Scientist: This site on the anti-sigma factor antagonist from Cryptosporangium phraense sets greasy helical side chains beside serines and charged residues. How does a binder cover the greasy part while compensating the polar groups for the water they lose?

The target is: MSVDRRPQDCARPPVEHFLGEKSVGTEAGVVEDGIWRLDVSVHEGTAWLRPQGDLDMETSPSLIRTAQREFTAGARRVVIDLSRVTFVDSSGIGALVTLWRTIGETPSAFAIAAPSRAALSVLETTGIDALIARAEAMPDDRTPAPEPQA

The starting minibinder is: PIDPEEFGEVLKKGSQDGRLMVLSFVVEQFGEKKLARYIFEKYPDLKEYADSNPDYKEFFDRILSQ

Here is the predicted structure of the unmutated complex.
């Protein structure tokens, strides 16, 4: 029985931080000004932020602040789900760039998911869609949005 | 390939910080210094704002001097 005293303990495995946490937080923060909302869910070390409405000068600070707070609080990954964004201007794109430059310095720590047509159009026009990593949309929260009435 | 007119429309709205963040990022990542010239001619208020921020001023002075 040889003791290889090189257990894989040297690389801090995320044993208690990852598998011991089964919390699924819904709505850690909502910014309510008209129809703007920001849903936050932390699951298995990933913070999912899903803004709904316009991503612009009035709403971008809340997105930035919330994403950076979740990362500073220990999320290993922050994903911005853009599926419910209805409009994006340069302030909104600037918020994504800010997060890319800060959180994204850590490899694999920042991604966007499921951009709406409006968000994708702006990302493509600026070329930024090619630079920010893509992730899958929020797990288990793919409940179909209520259809807009005709 | 970035169309300057369409890009300029993206920068039409938003905070001055957001407009500069997007412009500086695109110029840096894609080497689009002609785009920076076009945008600052189209939006001289944005150029003035960039000049008031030491980091942006240093960046754009270097890029536009090439």
């Amino acid at each position: 029985m040889s003791v290889d005293r090189r257990p894989q303990d040297c690389a801090r495995p995320p044993v208690e931080h990852f598998l011991g946490e089964k919390s699924v937080g819904t709505e850690a923060g909502v910014v309510e000004d008209g129809i703007w909302r920001l849903d936050v869910s932390v699951h298995e070390g990933t913070a999912w932020l899903r803004p709904q409405g316009d991503l612009d000068m009035e709403t971008s600070p809340s997105l930035i602040r919330t994403a950076q707070r979740e990362f500073t609080a220990g999320a290993r990954r922050v994903v911005i789900d853009l599926s419910r964004v209805t409009f994006v201007d340069s302030s909104g794109i600037g918020a994504l760039v800010t997060l890319w430059r800060t959180i994204g310095e850590t490899p694999s720590a920042f991604a966007i998911a499921a951009p709406s047509r409006a968000a994708l159009s702006v990302l493509e026009t600026t070329g930024i869609d090619a630079l920010i990593a893509r992730a899958e949309a929020m797990p288990d929260d793919r409940t179909p949005a209520p259809e807009p009435q005709a | 390939p970035i169309d300057p007119e369409e890009f300029g429309e993206v920068l039409k709205k938003g905070s001055q910080d957001g407009r500069l963040m997007v412009l500086s990022f695109v110029v840096e990542q894609f080497g689009e210094k002609k785009l920076a010239r076009y945008i600052f001619e189209k939006y001289p208020d944005l150029k003035e704002y960039a000049d008031s921020n030491p980091d942006y001023k240093e960046f754009f002075d270097r890029i536009l001097s090439q």

Colleague: The structures and binding effects here are a prediction model's presumably sensible guesses, and none is a measurement.

Scientist: Take binder swaps F25Y and E28P, in helix 2. Phe25 lies against target Val97, Trp100, Arg101, Ile128 and Leu131, and Glu28 forms a salt bridge with that arginine.

Colleague: The pair is predicted to be strongly deleterious, with no reliable binding pose. Burying a hydroxyl could be costly, as could a proline that removes the bridge and strains the helix.

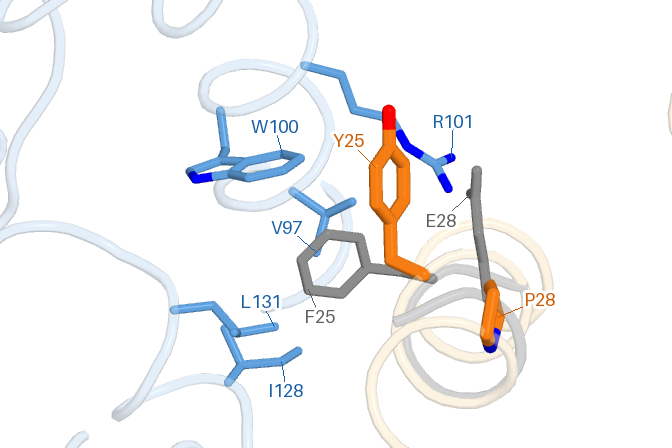
F25Y and E28P by target Val97, Trp100, Arg101, Ile128 and Leu131, with old side chains gray, new ones orange and target residues blue. Here and below, any dashes link polar atoms that lie close in one sampled model; a bond that most other predictions lack is treated as absent in the text.

Scientist: What about S15N? Binder loop residue Ser15 touches target Met57 and hydrogen-bonds to Ser91.

Colleague: It is predicted to be neutral, so it isn't kept. Asn15 makes the same contacts, suggesting either small polar side chain serves, though binder Val22 and Val26 lose touch with target Ser90 and Thr126, respectively.

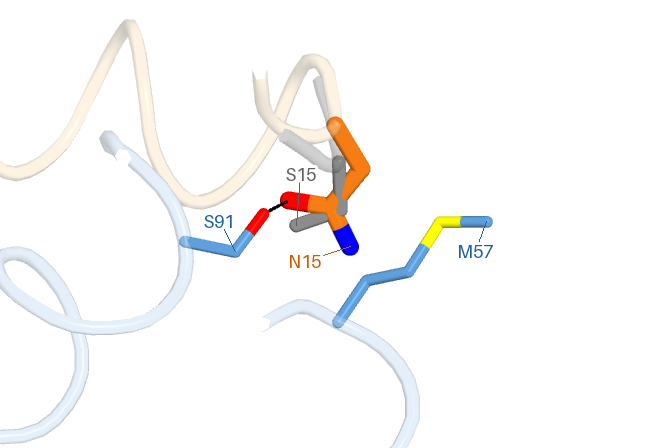
S15N beside target Met57 and Ser91.

Scientist: And S15M with E28N, changing the partners of target Ser91 and Arg101?

Colleague: That is a large predicted loss, leaving the binder's placement uncertain. Methionine lacks serine's hydroxyl and asparagine lacks glutamate's charge, so either could be responsible.

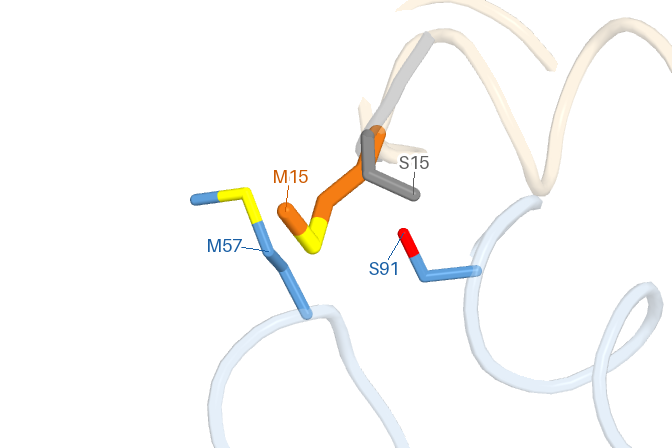
S15M beside target Met57 and Ser91.

Scientist: How do F7L and R19V fare? Phe7, in binder helix 1, rests on target Thr126, while Arg19, in helix 2, grazes target Ser90.

Colleague: They are expected to reduce affinity sharply, and no clear pose emerges. Leucine may leave a gap, or valine may weaken the helix.

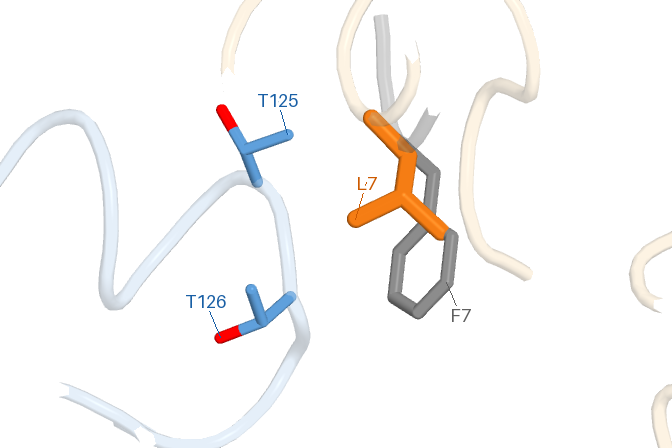
F7L near target Thr125 and Thr126.

Scientist: Consider G18P and Q29M in helix 2. Gly18 skims target Ser90 and Ser91, and Gln29 meets target Leu131.

Colleague: This variant is computed to be highly unfavorable, without a dependable pose. Proline might crowd the serines, but its effect can't be separated from methionine's.

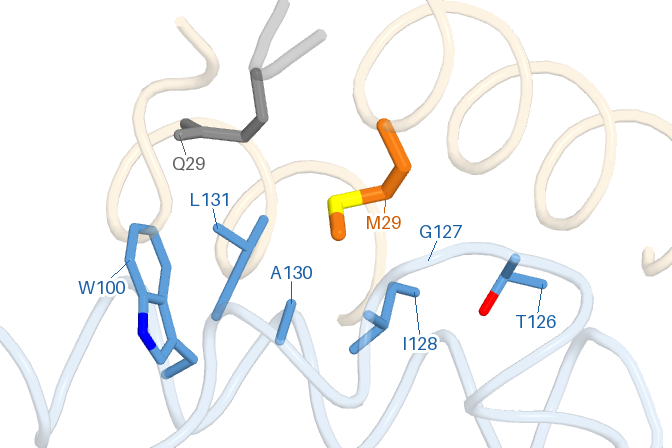
Q29M near target Trp100, Gly127 and Leu131.

Scientist: What of L11W alone? Leu11, in helix 1, only brushes target Ser90.

Colleague: The predicted loss is large, and the binder finds no convincing position. So faint a contact doesn't explain that; perhaps tryptophan's bulk disturbs the binder's own packing.

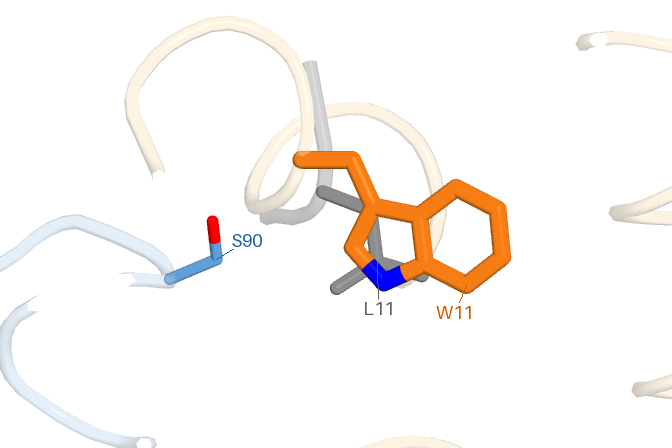
L11W near target Ser90.

Scientist: Suppose E28R comes with F30M. Glu28 pairs with target Arg101, and Phe30, also in helix 2, covers target Gly127 and Leu131.

Colleague: Together they are predicted to be severely deleterious, with the docking unresolved. Repulsion between the new arginine and the target's is a plausible cause.

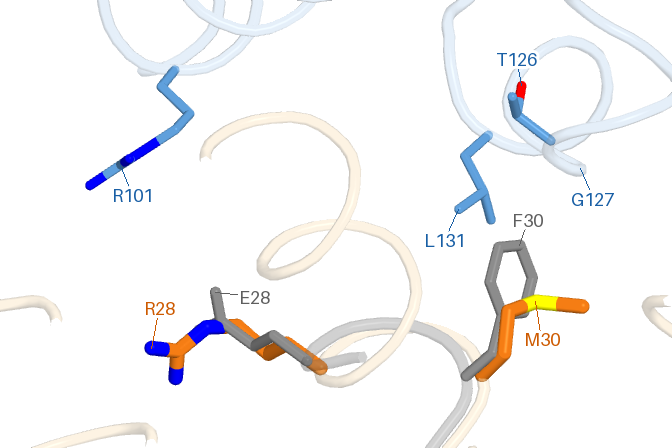
E28R and F30M near target Arg101, Gly127 and Leu131.

Scientist: And V10E with Q29G? Val10, in helix 1, nestles against target Val122, Thr125 and Thr126, while Gln29 touches target Leu131.

Colleague: They are expected to reduce affinity greatly, and yield no trustworthy pose. Glutamate may bury an unpaired charge, and glycine may loosen helix 2.

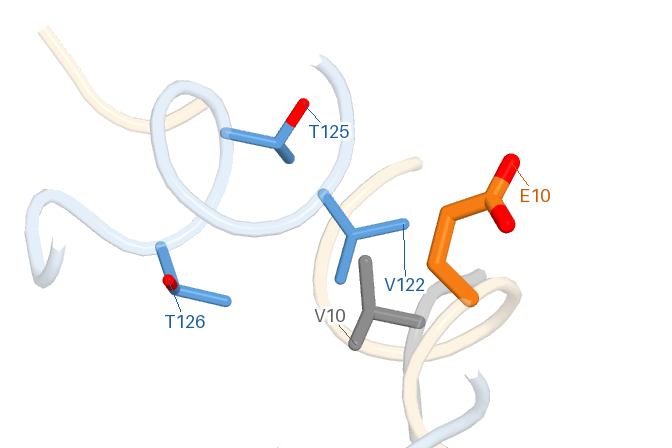
V10E by target Val122, Thr125 and Thr126.

Scientist: What about E28M and F30M, replacing the bridge to target Arg101 and the ring over Gly127 and Leu131?

Colleague: That is computed to be unfavorable, so the start remains the running best. Met30 keeps the ring's contacts, but Met28 hardly reaches Arg101. Binder Ile2 gains target Thr126, while Val22 loses target Ser90 and Phe25 loses Arg101. The loss is milder than with E28R and F30M, consistent with a neutral side chain suiting Arg101 better than a positive one.

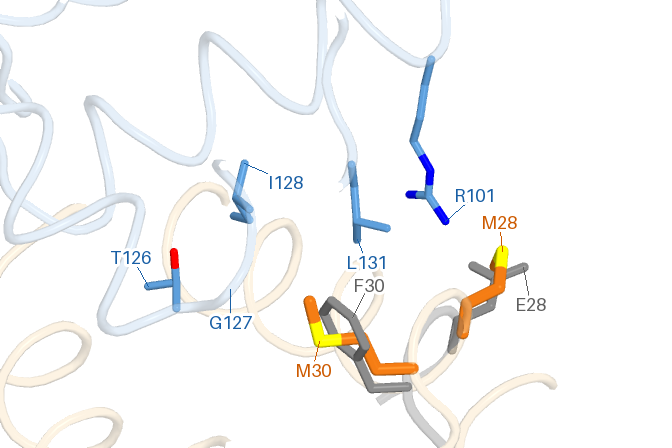
E28M and F30M near target Arg101, Gly127 and Leu131.

Scientist: Take F30R with S52K. Phe30 lies over target Gly127 and Leu131; Ser52, in binder helix 4, has no lasting target contact.

Colleague: The pair is predicted to be beneficial and becomes the running best. Arg30 leans on Leu131 and Lys52 makes no consistent contact, while binder Phe25 and Val26 lose target Arg101 and Thr126, respectively. These contacts don't explain the gain, and neither swap can take sole credit.

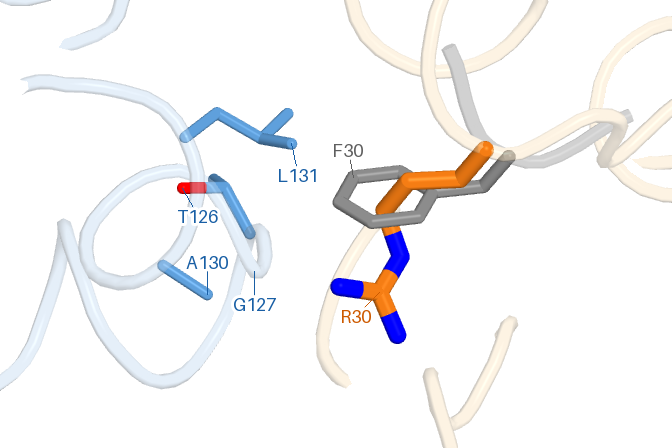
F30R near target Gly127, Ala130 and Leu131.

Scientist: On that background, what do V10L and G14Q do? Val10 fits against target Val122, Thr125 and Thr126, and loop residue Gly14 grazes target Asp89, Ser90 and Ser91.

Colleague: They bring a large predicted loss, with no settled pose. Both add bulk where there may be little room.

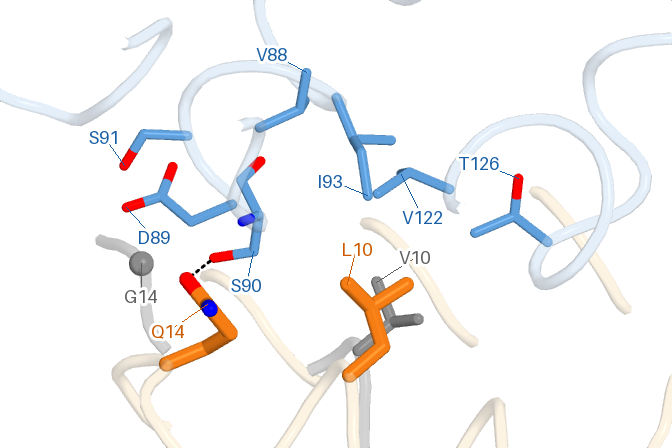
V10L and G14Q near target Asp89, Ser90, Ser91, Val122 and Thr126.

Scientist: And Q29K alone, where the glutamine touches target Leu131?

Colleague: It is expected to enhance affinity and is carried forward. Lys29 keeps Leu131 and adds target Trp100, though binder Met21 loses a contact with target Arg101. Lysine's long chain probably lies along the aromatic ring, which may also attract its charge.

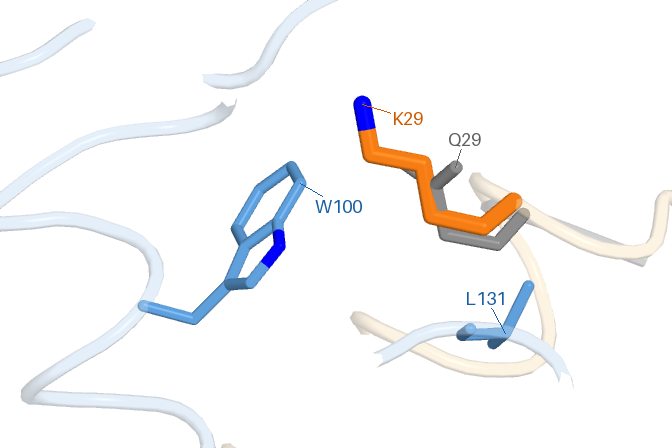
Q29K beside target Trp100 and Leu131.

Scientist: How about E6D with G14S? Glu6, in helix 1, just reaches target Thr125, and Gly14 skims target Asp89, Ser90 and Ser91.

Colleague: The variant is computed to be very unfavorable, and its pose is uncertain. Both variants replacing Gly14 fare badly, hinting that the loop needs glycine's size or flexibility, but each carries another swap.

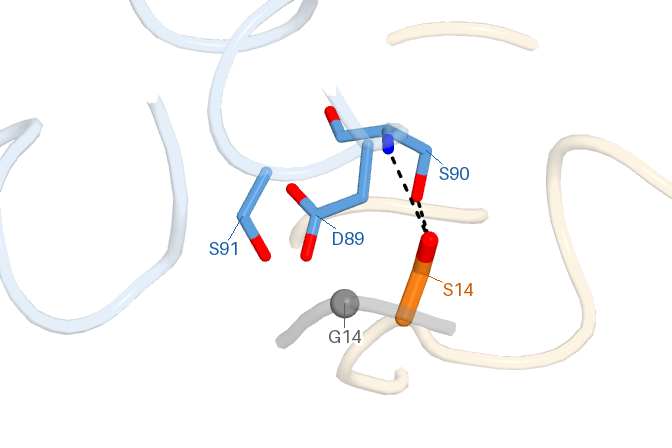
G14S near target Asp89, Ser90 and Ser91.

Scientist: Consider E28P and R30V. In the running best, Glu28 bridges to target Arg101, while Arg30 touches target Gly127 and Leu131 and hydrogen-bonds to that glycine's backbone.

Colleague: They are predicted to be strongly deleterious. Neither new residue holds a steady target contact. Both polar links disappear, and proline probably distorts the helix too.

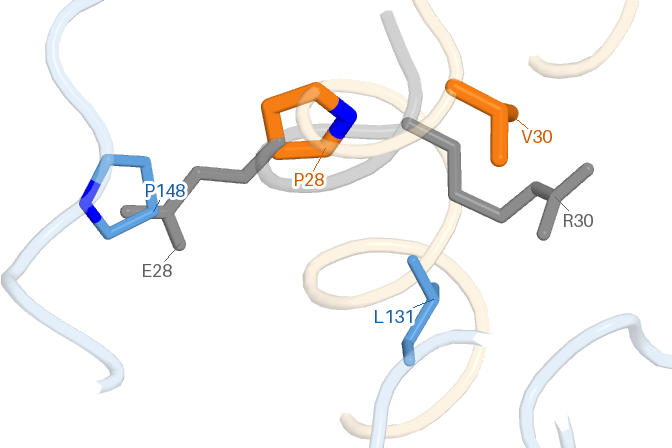
E28P and R30V with target Leu131 and Pro148.

Scientist: What of V26H and E28Y? Val26, in helix 2, now sits against target Ile128, and Glu28 pairs with target Arg101.

Colleague: The predicted loss is large, with no credible pose. Histidine may fit poorly in a greasy space, and tyrosine cannot supply the missing charge.

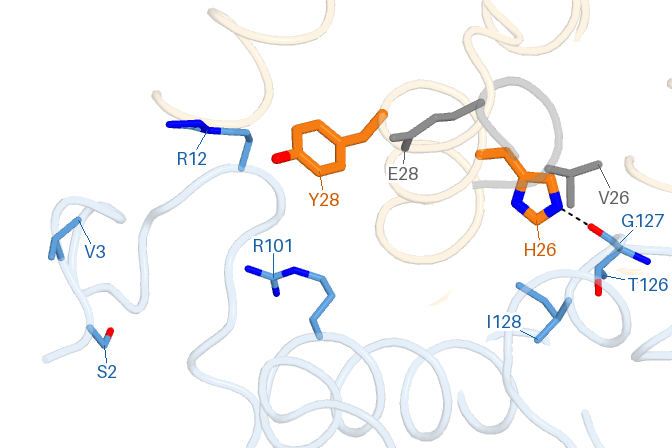
V26H and E28Y with target Arg101, Thr126, Gly127 and Ile128.

Scientist: And S15N with M21E? Ser15 engages target Met57 and Ser91, while Met21, in helix 2, lies on target Gly94 and Val97.

Colleague: This is computed to be favorable, and both swaps are kept. Asn15 preserves serine's contacts. Glu21 gives up Gly94, retains Val97 and forms a salt bridge with target Arg101. Since S15N alone is neutral on the starting design, M21E is the likelier source of the gain.

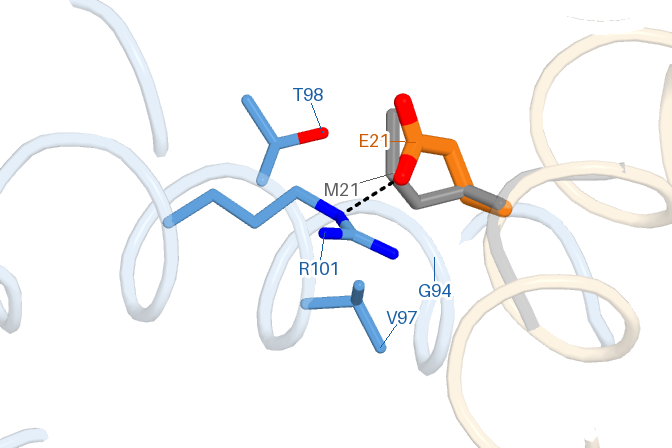
M21E by target Gly94, Val97, Thr98 and Arg101.

Scientist: Which design is best overall?

Colleague: The one carrying S15N, M21E, Q29K, F30R and S52K, a large predicted gain over the start with a confidently modelled interface. Its sequence is: PIDPEEFGEVLKKGNQDGRLEVLSFVVEKRGEKKLARYIFEKYPDLKEYADKNPDYKEFFDRILSQ

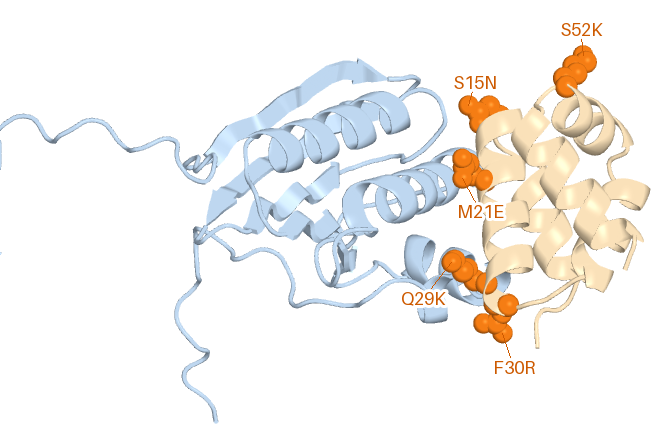
The final complex, with the target pale blue, the binder pale orange and the changed side chains as orange spheres.

Scientist: So what does this target want from a binder?

Colleague: The predictions favor a hydrophobic center. Binder Phe25 spreads its ring across target Val97, Trp100, Ile128 and Leu131, while the compact Val22 and Val26 meet target Ile93 and Ile128. Binder Ile2, Phe7 and Val10 gather around target Thr126.

Around that center, they favor matched polar groups. In the binder's loop, the Lys13 backbone bonds to target Ser90, and serine or asparagine at position 15 bonds to target Ser91. Glutamates at binder positions 21 and 28 pair with target Arg101. Long, positive side chains at 29 and 30 lie against target Leu131, reaching Trp100 and the Gly127 backbone, respectively.

They disfavor tryptophan at binder position 11. Less certainly, because the swaps come in pairs, they disfavor proline in helix 2, losing the charge of Glu28, replacing Gly14, and adding bulk or polarity at Val10, Phe25 or Val26.